# Mutations in a minibinder against a NUDIX domain-containing protein

Target, a NUDIX domain-containing protein: MINEITLRVYGIVIDPIKGVLVSDEYIRGSFFTKFPGGGLEMGEGTRDCLKREFMEETGVEVEIGEHIYTTDYFQPSAFREGQQFIGIYYKVIVKDSSAFKVANNPFAFQPSDIQDPNGEAESLRWIPLTALSENSVQLPTDKIIVKKILEETLNLS

Starting binder: SMTKEEKEVAELAEELERLEEQLKAKGQTERQAGIVRYAKKVAKAGNKKVLEQTLKFLRKELAQ

Co-folded model of the target and the binder:
């Protein structure tokens, strides 16, 4: 039974050479590749939320561009029983994509990053657009976003 | 001689090697390779609880 809604806001950073910015995450025993972002807090708008999350996660100040997608079907949360998920996705613009501290490999954690199996960790990575597919991510809403990214790339003519 | 926990971590590391072989036989993904690489670091560091949880995840990946 659903008794809670979580609103999460995510940002899509595209670099013509490096590809799309993703976050490899360990979340209490599971591994996901997701987009950078986080939960909406009381008293903030979705664009301010995303700016805050990027500062917290990356230390990089960003500009929030146009809205891309908001979950428009019933999606149970992958992380908590009884929770419905709504994701809100924006384009994100940065002056210098090299400002992000990224790893070269998926899930490039050190042992010190996860000392408690119930803990969480994240590591940023670029996925080249030529290597991006719906299998690059695991969550259904993120797969929708990957399809939109690839459609937009194909329409850049 | 090794402690009980060190022996248990070594046993889990051996299971990790077998899981990696099985994942490769089924066409190991880059994601799975990354998780295996991380799990090997955890085994070397001796964190049994995180290693157990990571192996549990990899067993689920293999079963799919």
């Amino acid at each position: 039974m659903i008794n809670e809604i979580t609103l999460r806001v995510y940002g899509i950073v595209i670099d013509p050479i490096k590809g799309v910015l993703v976050s490899d995450e360990y979340i209490r025993g599971s591994f996901f590749t997701k987009f950078p972002g986080g939960g909406l807090e009381m008293g903030e708008g979705t664009r301010d939320c995303l700016k805050r999350e990027f500062m917290e996660e990356t230390g990089v100040e960003v500009e929030i561009g146009e809205h891309i997608y908001t979950t428009d079907y019933f999606q149970p949360s992958a992380f908590r029983e009884g929770q419905q998920f709504i994701g809100i996705y924006y384009k994100v613009i940065v002056k210098d994509s090299s400002a992000f501290k990224v790893a070269n490999n998926p899930f490039a954690f050190q042992p010190s990053d996860i000392q408690d199996p119930n803990g969480e960790a994240e590591s940023l990575r670029w996925i080249p657009l030529t290597a991006l597919s719906e299998n690059s991510v695991q969550l259904p809403t993120d797969k929708i976003i990957v399809k939109k990214i690839l459609e937009e790339t194909l329409n850049l003519s | 001689s090794m402690t009980k926990e060190e022996k248990e971590v070594a046993e889990l590391a051996e299971e990790l090697e077998r899981l990696e072989e099985q994942l490769k036989a089924k066409g190991q993904t880059e994601r799975q390779a990354g998780i295996v690489r991380y799990a090997k670091k955890v085994a070397k560091a001796g964190n049994k609880k995180v290693l157990e949880q990571t192996l549990k995840f990899l067993r689920k990946e293999l079963a799919q």

All structures and changes in binding described here were computed, not measured.

## Y38->E

The first candidate carried Y38->E in the binder's second helix, where the tyrosine packed against target F31, F109 and I114. The mutation was predicted to weaken binding greatly, and the starting design remained the parent sequence. No reliable complex was obtained, probably because a charged carboxylate is a poor substitute for a ring among nonpolar side chains.

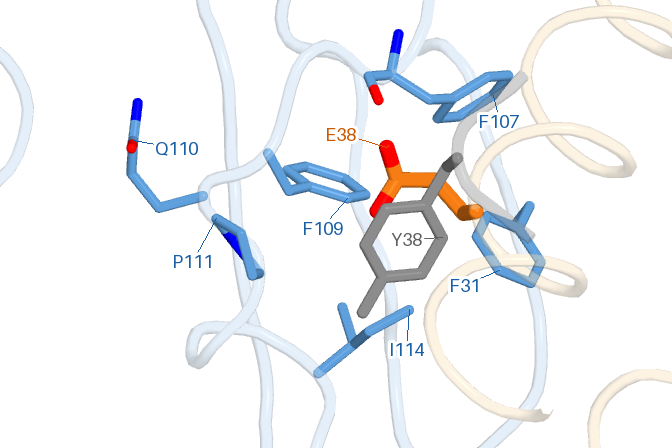
Y38->E near target F31, F109 and I114, with the old side chain gray, the new one orange and target residues blue. The close-ups each come from a single predicted structure, whose polar contacts are dashed; the text goes by what most predictions agree on, which may be fewer bonds.

## E30->H and Q53->S

Binder E30 grazed target P106, while Q53, in the third helix, lay against target G29 and P117. With E30->H and Q53->S, the candidate was far less likely to bind, by the model, and was dropped. Its placement was uncertain, and neither mutation could be singled out as the cause.

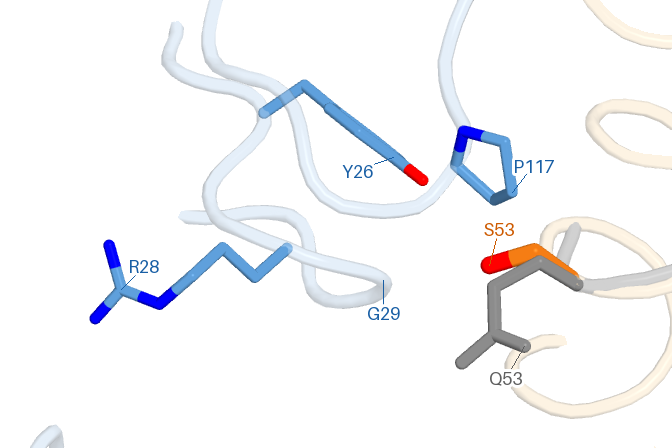
Q53->S overlaid on the parent pose, near target Y26, G29 and P117.

## T54->I

T54->I altered a third-helix residue resting on target F31. It was predicted to improve binding and was carried forward. The isoleucine kept that contact, and binder Y38 gained one with target Q110. Isoleucine is branched like threonine but lacks the hydroxyl, which probably made it a better neighbour for the aromatic ring.

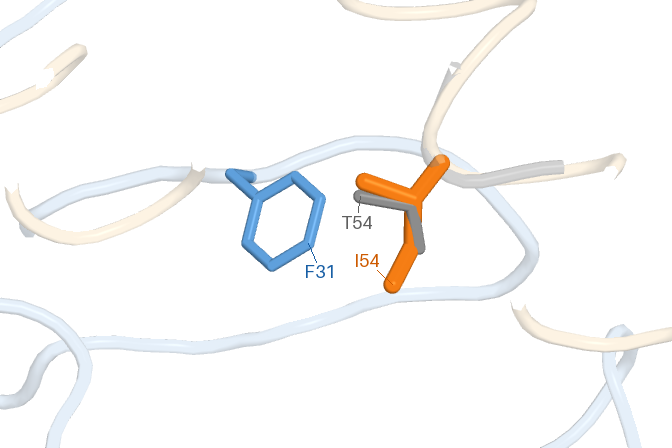
T54->I beside target F31.

## R31->W and Y38->L

In the second helix, binder R31 hydrogen-bonded to the backbone of target F31 and touched target F107 and Q138. Binder Y38 now contacted target F109, Q110 and I114. Combining R31->W with Y38->L left predicted binding about the same, so the parent sequence was retained.

W31 packed against target F31, F107 and Q138 and hydrogen-bonded to T33, while L38 met target F31, F109 and I114. Elsewhere, binder V42 reached target I114, Q53 hydrogen-bonded to target Y26 and the P117 backbone, and K49 left target P117. The mutations may each have been neutral or may have offset one another.

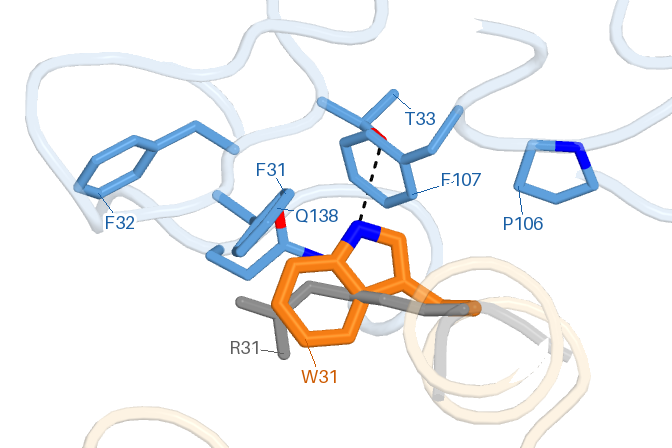
R31->W near target F31, T33, F107 and Q138.

## F57->L

Binder F57, in the third helix, covered the target strand residues S30 and F31. F57->L was predicted to impair binding severely and was not kept. Leucine still touched target F31 but not S30, and binder Y38 picked up target P111. These modest shifts did not explain so large an effect.

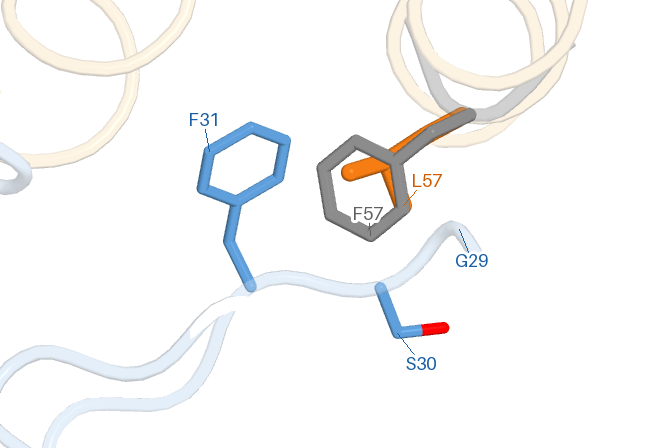
F57->L near target S30 and F31.

## E30->I and G34->E

E30->I and G34->E changed second-helix residues that lightly brushed a target loop, E30 at P106 and G34 at P106 and F107. The model rated binding much less likely, and the pair was discarded. No dependable pose emerged. Glutamate may have crowded the loop where glycine had left room, although its effect was not isolated.

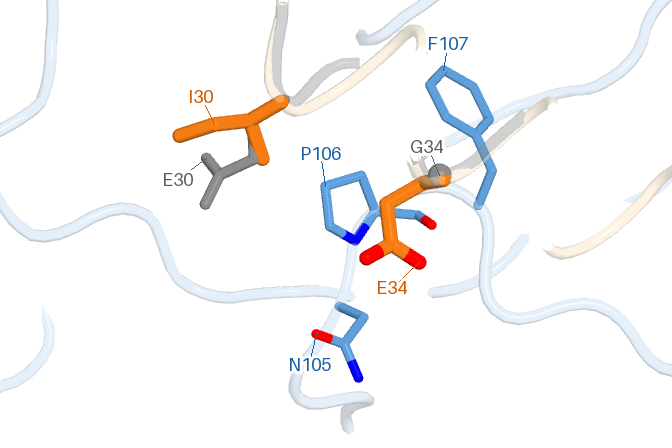
G34->E and E30->I overlaid on the parent pose, near target N105, P106 and F107.

## R31->E and F57->Y

Binder R31 contacted target F107, Q138 and the F31 backbone, and binder F57 lay over target S30 and F31. Together, R31->E and F57->Y were predicted to weaken binding sharply, leaving the parent sequence in place. The binder could not be positioned with confidence. Either the negative charge near target F107 or the added hydroxyl against the strand could have been responsible.

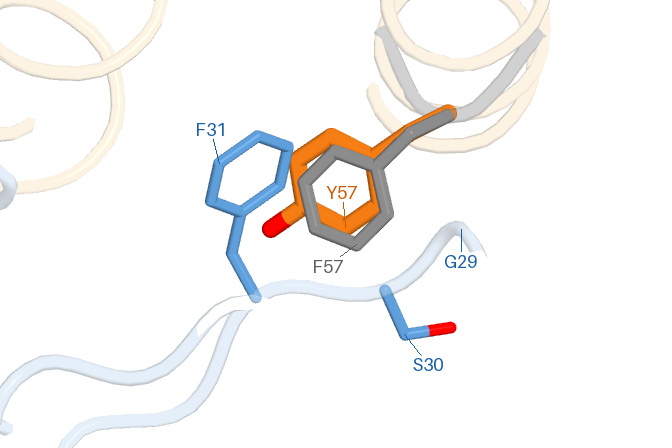
F57->Y overlaid on the parent pose, near target G29, S30 and F31.

## Y38->F and L55->V

This candidate combined Y38->F, at the residue touching target F109, Q110 and I114, with L55->V, at a third-helix position without persistent target contact. It was predicted to strengthen binding and became the parent sequence. F38 kept the tyrosine's partners and added target F31, while V55 also made no lasting contact. Removing the hydroxyl plausibly suited this nonpolar patch, but an indirect contribution from V55 could not be excluded.

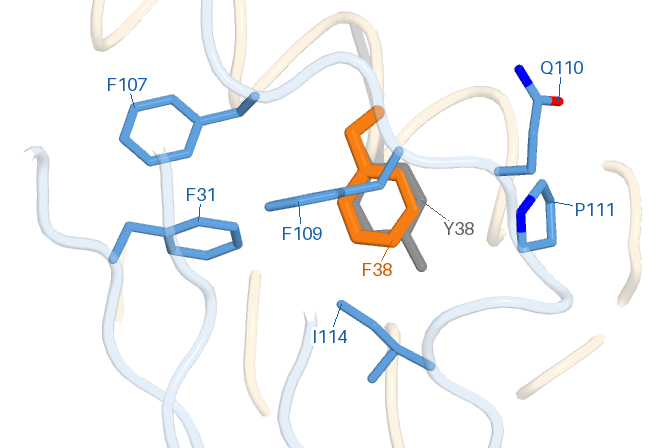
Y38->F among target F31, F109, Q110 and I114.

## K41->F

Binder K41, in the second helix, leaned on P111 in a target helix. K41->F made binding far less likely, by the model, and was set aside. No credible complex was found. A flexible lysine can lay its carbon chain against proline while keeping its charge in water, and a rigid ring may not have fitted the same space.

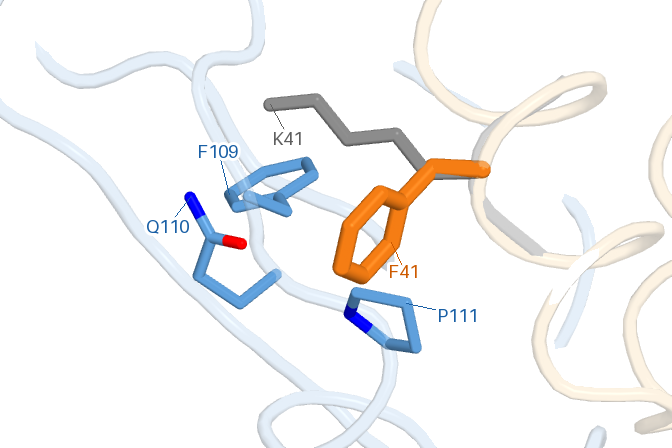
K41->F overlaid on the parent pose, near target F109, Q110 and P111.

## F57->I

F57->I replaced the binder ring lying on target S30 and F31. Predicted binding was essentially unchanged, and phenylalanine was kept. I57 touched only target F31, while binder R31 gained packing against that residue and Q53 gained packing and a backbone hydrogen bond with target G29.

These additions may have compensated. However, leucine had also lost target S30 and fared much worse in an earlier parent sequence, so that contact alone could not account for the behaviour of position 57.

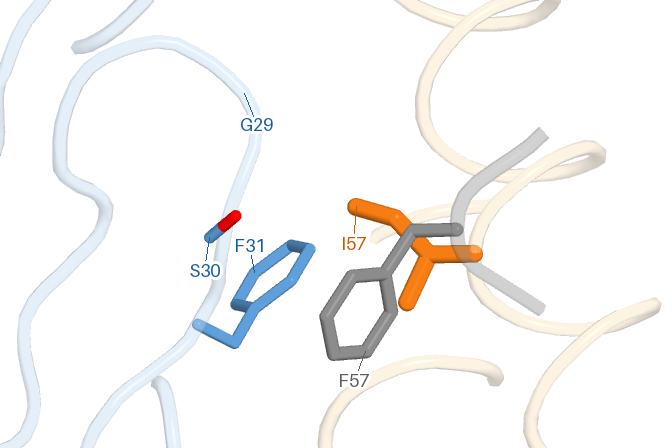
F57->I near target G29, S30 and F31.

## R31->E and I35->Y

Binder I35, in the second helix, packed against target F31 and F107, a helical turn from R31 and its contacts with target F107, Q138 and the F31 backbone. R31->E with I35->Y was predicted to impair binding greatly and was not adopted. The pose was unresolved. Both candidates containing E31 had fared poorly, but each had a second mutation, and here tyrosine may have been too bulky.

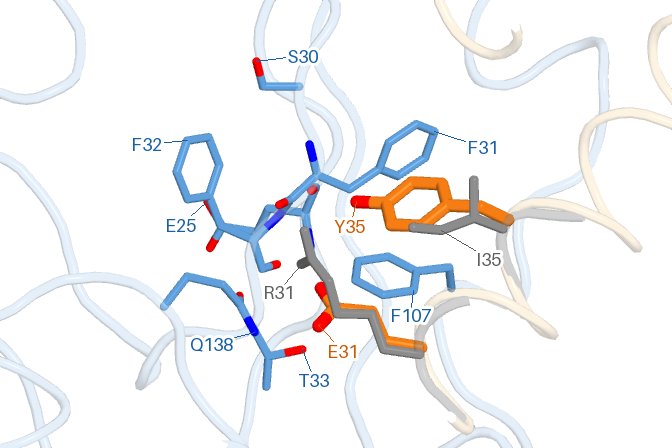
I35->Y and R31->E overlaid on the parent pose, near target F31, F107 and Q138.

## I35->K

I35->K alone changed the binder's contact with target F31 and F107. A large weakening of binding was predicted, so isoleucine stayed. The model found no convincing arrangement, consistent with the cost of burying a charge against aromatic rings in place of a compact hydrophobic group.

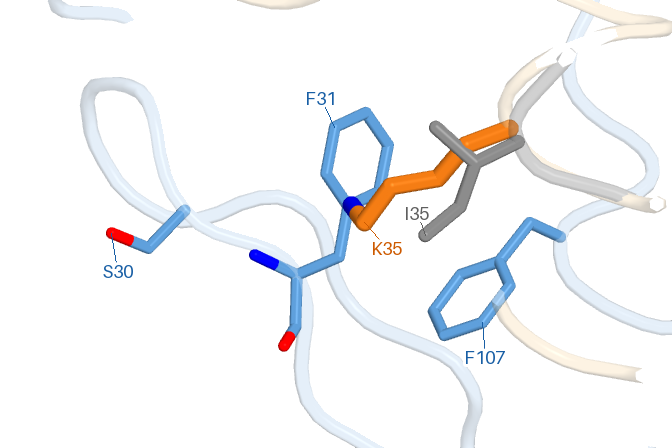
I35->K overlaid on the parent pose, near target F31 and F107.

## K49->Q

Binder K49, early in the third helix, rested against the target loop residue P117. With K49->Q, the candidate was much less likely to bind, by the model, and was rejected. Glutamine made no stable target contact. The lysine's length or charge may have mattered, but the lost contact was an incomplete explanation, since the R31->W and Y38->L candidate had lost it without an overall penalty.

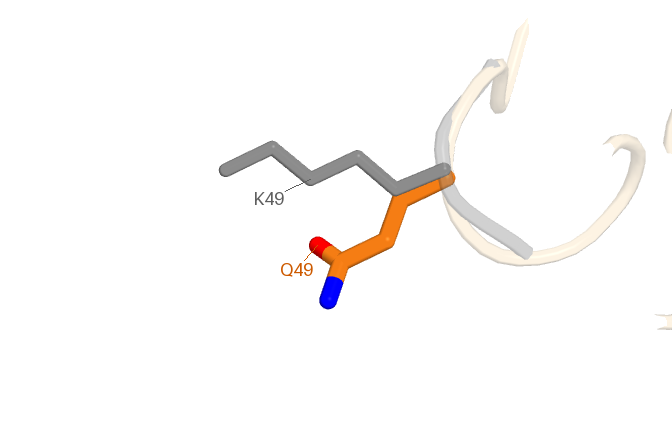
K49->Q with the earlier binder overlaid on the new pose and no target residue close enough to draw.

## Q53->Y

Q53->Y modified a binder residue that now packed only against target P117. The model predicted no appreciable change in binding, and the parent sequence stood. Tyrosine touched target G29 as well as P117, suggesting that this site had room for a ring but gained little from it.

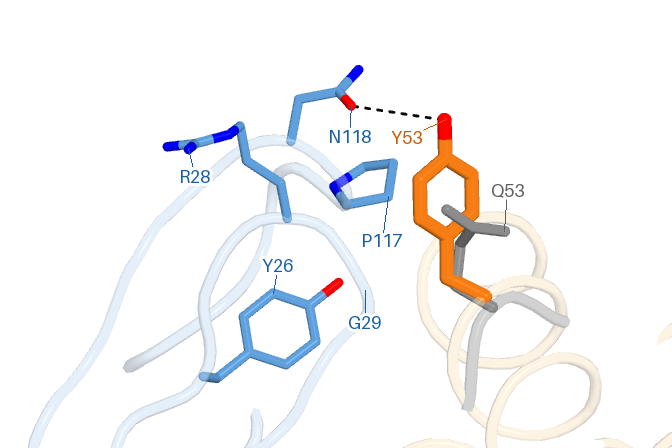
Q53->Y near target G29 and P117.

## F38->V

Binder F38 spanned target F31, F109, Q110 and I114. F38->V was predicted to weaken binding and was not retained. Valine touched only target F107 and F109. New contacts from binder R37 to the target P106 backbone, V42 to target I114 and Q53 to target Y26 did not offset the change. Valine was probably too short to bridge the patch covered by phenylalanine or leucine.

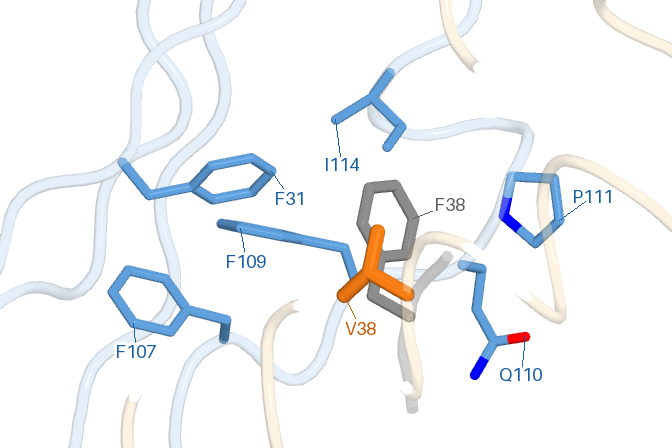
F38->V near target F31, F107, F109 and I114.

## I35->Q and Q53->L

I35->Q changed the binder residue against target F31 and F107, and Q53->L the one against target P117. The pair was predicted to impair binding heavily and was abandoned. No trustworthy pose resulted. Given the outcomes of I35->K and Q53->Y, the polar group at 35 was the likelier cause, though this was not tested separately.

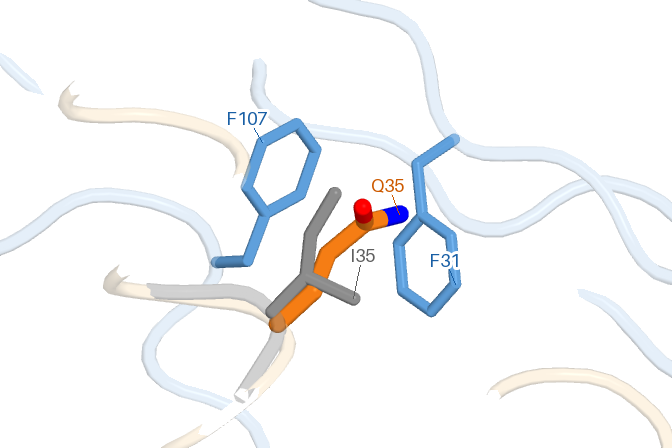
I35->Q overlaid on the parent pose, near target F31 and F107.

## I35->Q and I54->N

Binder I35 and I54 both packed against target F31, with I35 also touching F107. Introducing I35->Q and I54->N made binding far less likely, by the model, and the parent sequence was kept. The complex was again poorly defined. Amides at these sites probably stripped the target ring of its hydrophobic surroundings, but their separate effects were unknown.

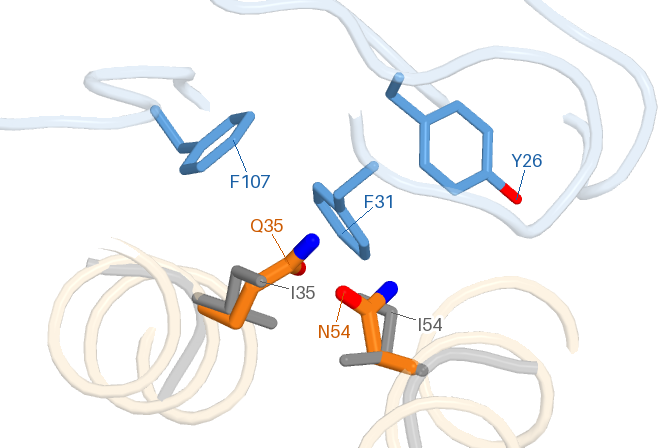
I35->Q and I54->N overlaid on the parent pose, near target Y26, F31 and F107.

## R31->F and Q53->A

Binder R31 still hydrogen-bonded to the target F31 backbone and contacted target F107 and Q138, while Q53 touched target P117. R31->F with Q53->A was predicted to strengthen binding, and both mutations were kept.

Binder F31 gave up the hydrogen bond and packed against target F31, F32, F107 and Q138. A53 only skimmed target Y26, G29 and P117. Extended aromatic packing was a plausible source of the gain, although the mutations were not separated and W31 had brought no net gain alongside L38.

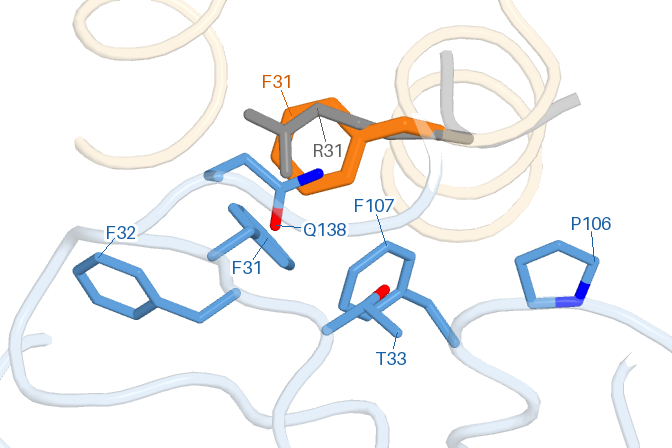
R31->F near target F31, F32, F107 and Q138.

## Resulting design and target preferences

The best design carried R31->F, Y38->F, Q53->A, T54->I and L55->V. Its interface was confidently modelled, and it was predicted to bind far more strongly than the starting binder.

Final binder: SMTKEEKEVAELAEELERLEEQLKAKGQTEFQAGIVRFAKKVAKAGNKKVLEAIVKFLRKELAQ

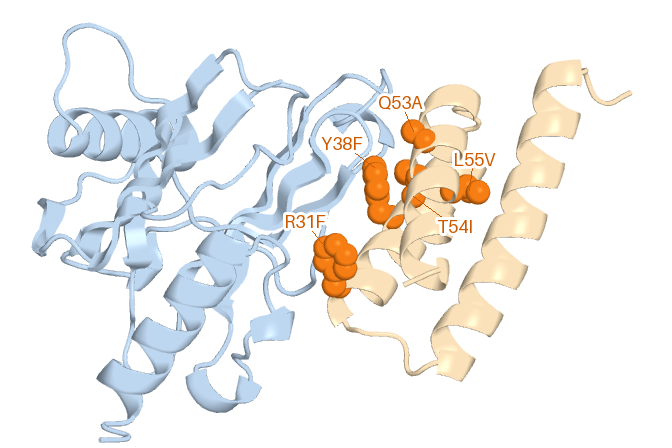
The whole complex, with the target pale blue, the binder pale orange and side chains differing from the start as orange spheres.

The predictions favored a hydrophobic surface around target F31, formed by binder positions 31, 35, 38, 54 and 57 and extending to target F107, F109 and I114. Isoleucine was favored at 35 and over threonine at 54. Position 38 did best with a large nonpolar side chain, and phenylalanine there and at 31 each appeared in a favorable pair of mutations. Position 57 accepted phenylalanine or isoleucine.

Around this core, the predictions favored keeping binder K41 against target P111 and K49 against target P117. Binder A45 on target P111, N47 hydrogen-bonded to the target Q115 backbone and V50 along target residues 114 to 117 completed the interface but were never varied. Position 53 appeared permissive, accommodating glutamine, tyrosine or alanine.

The predictions argued against charge at binder positions 35 and 38, valine at 38, phenylalanine at 41, glutamine at 49 and leucine at 57. On weaker evidence from paired mutations, they also disfavored glutamate at 31 or 34, tyrosine at 35 or 57, and amides at 35 or 54.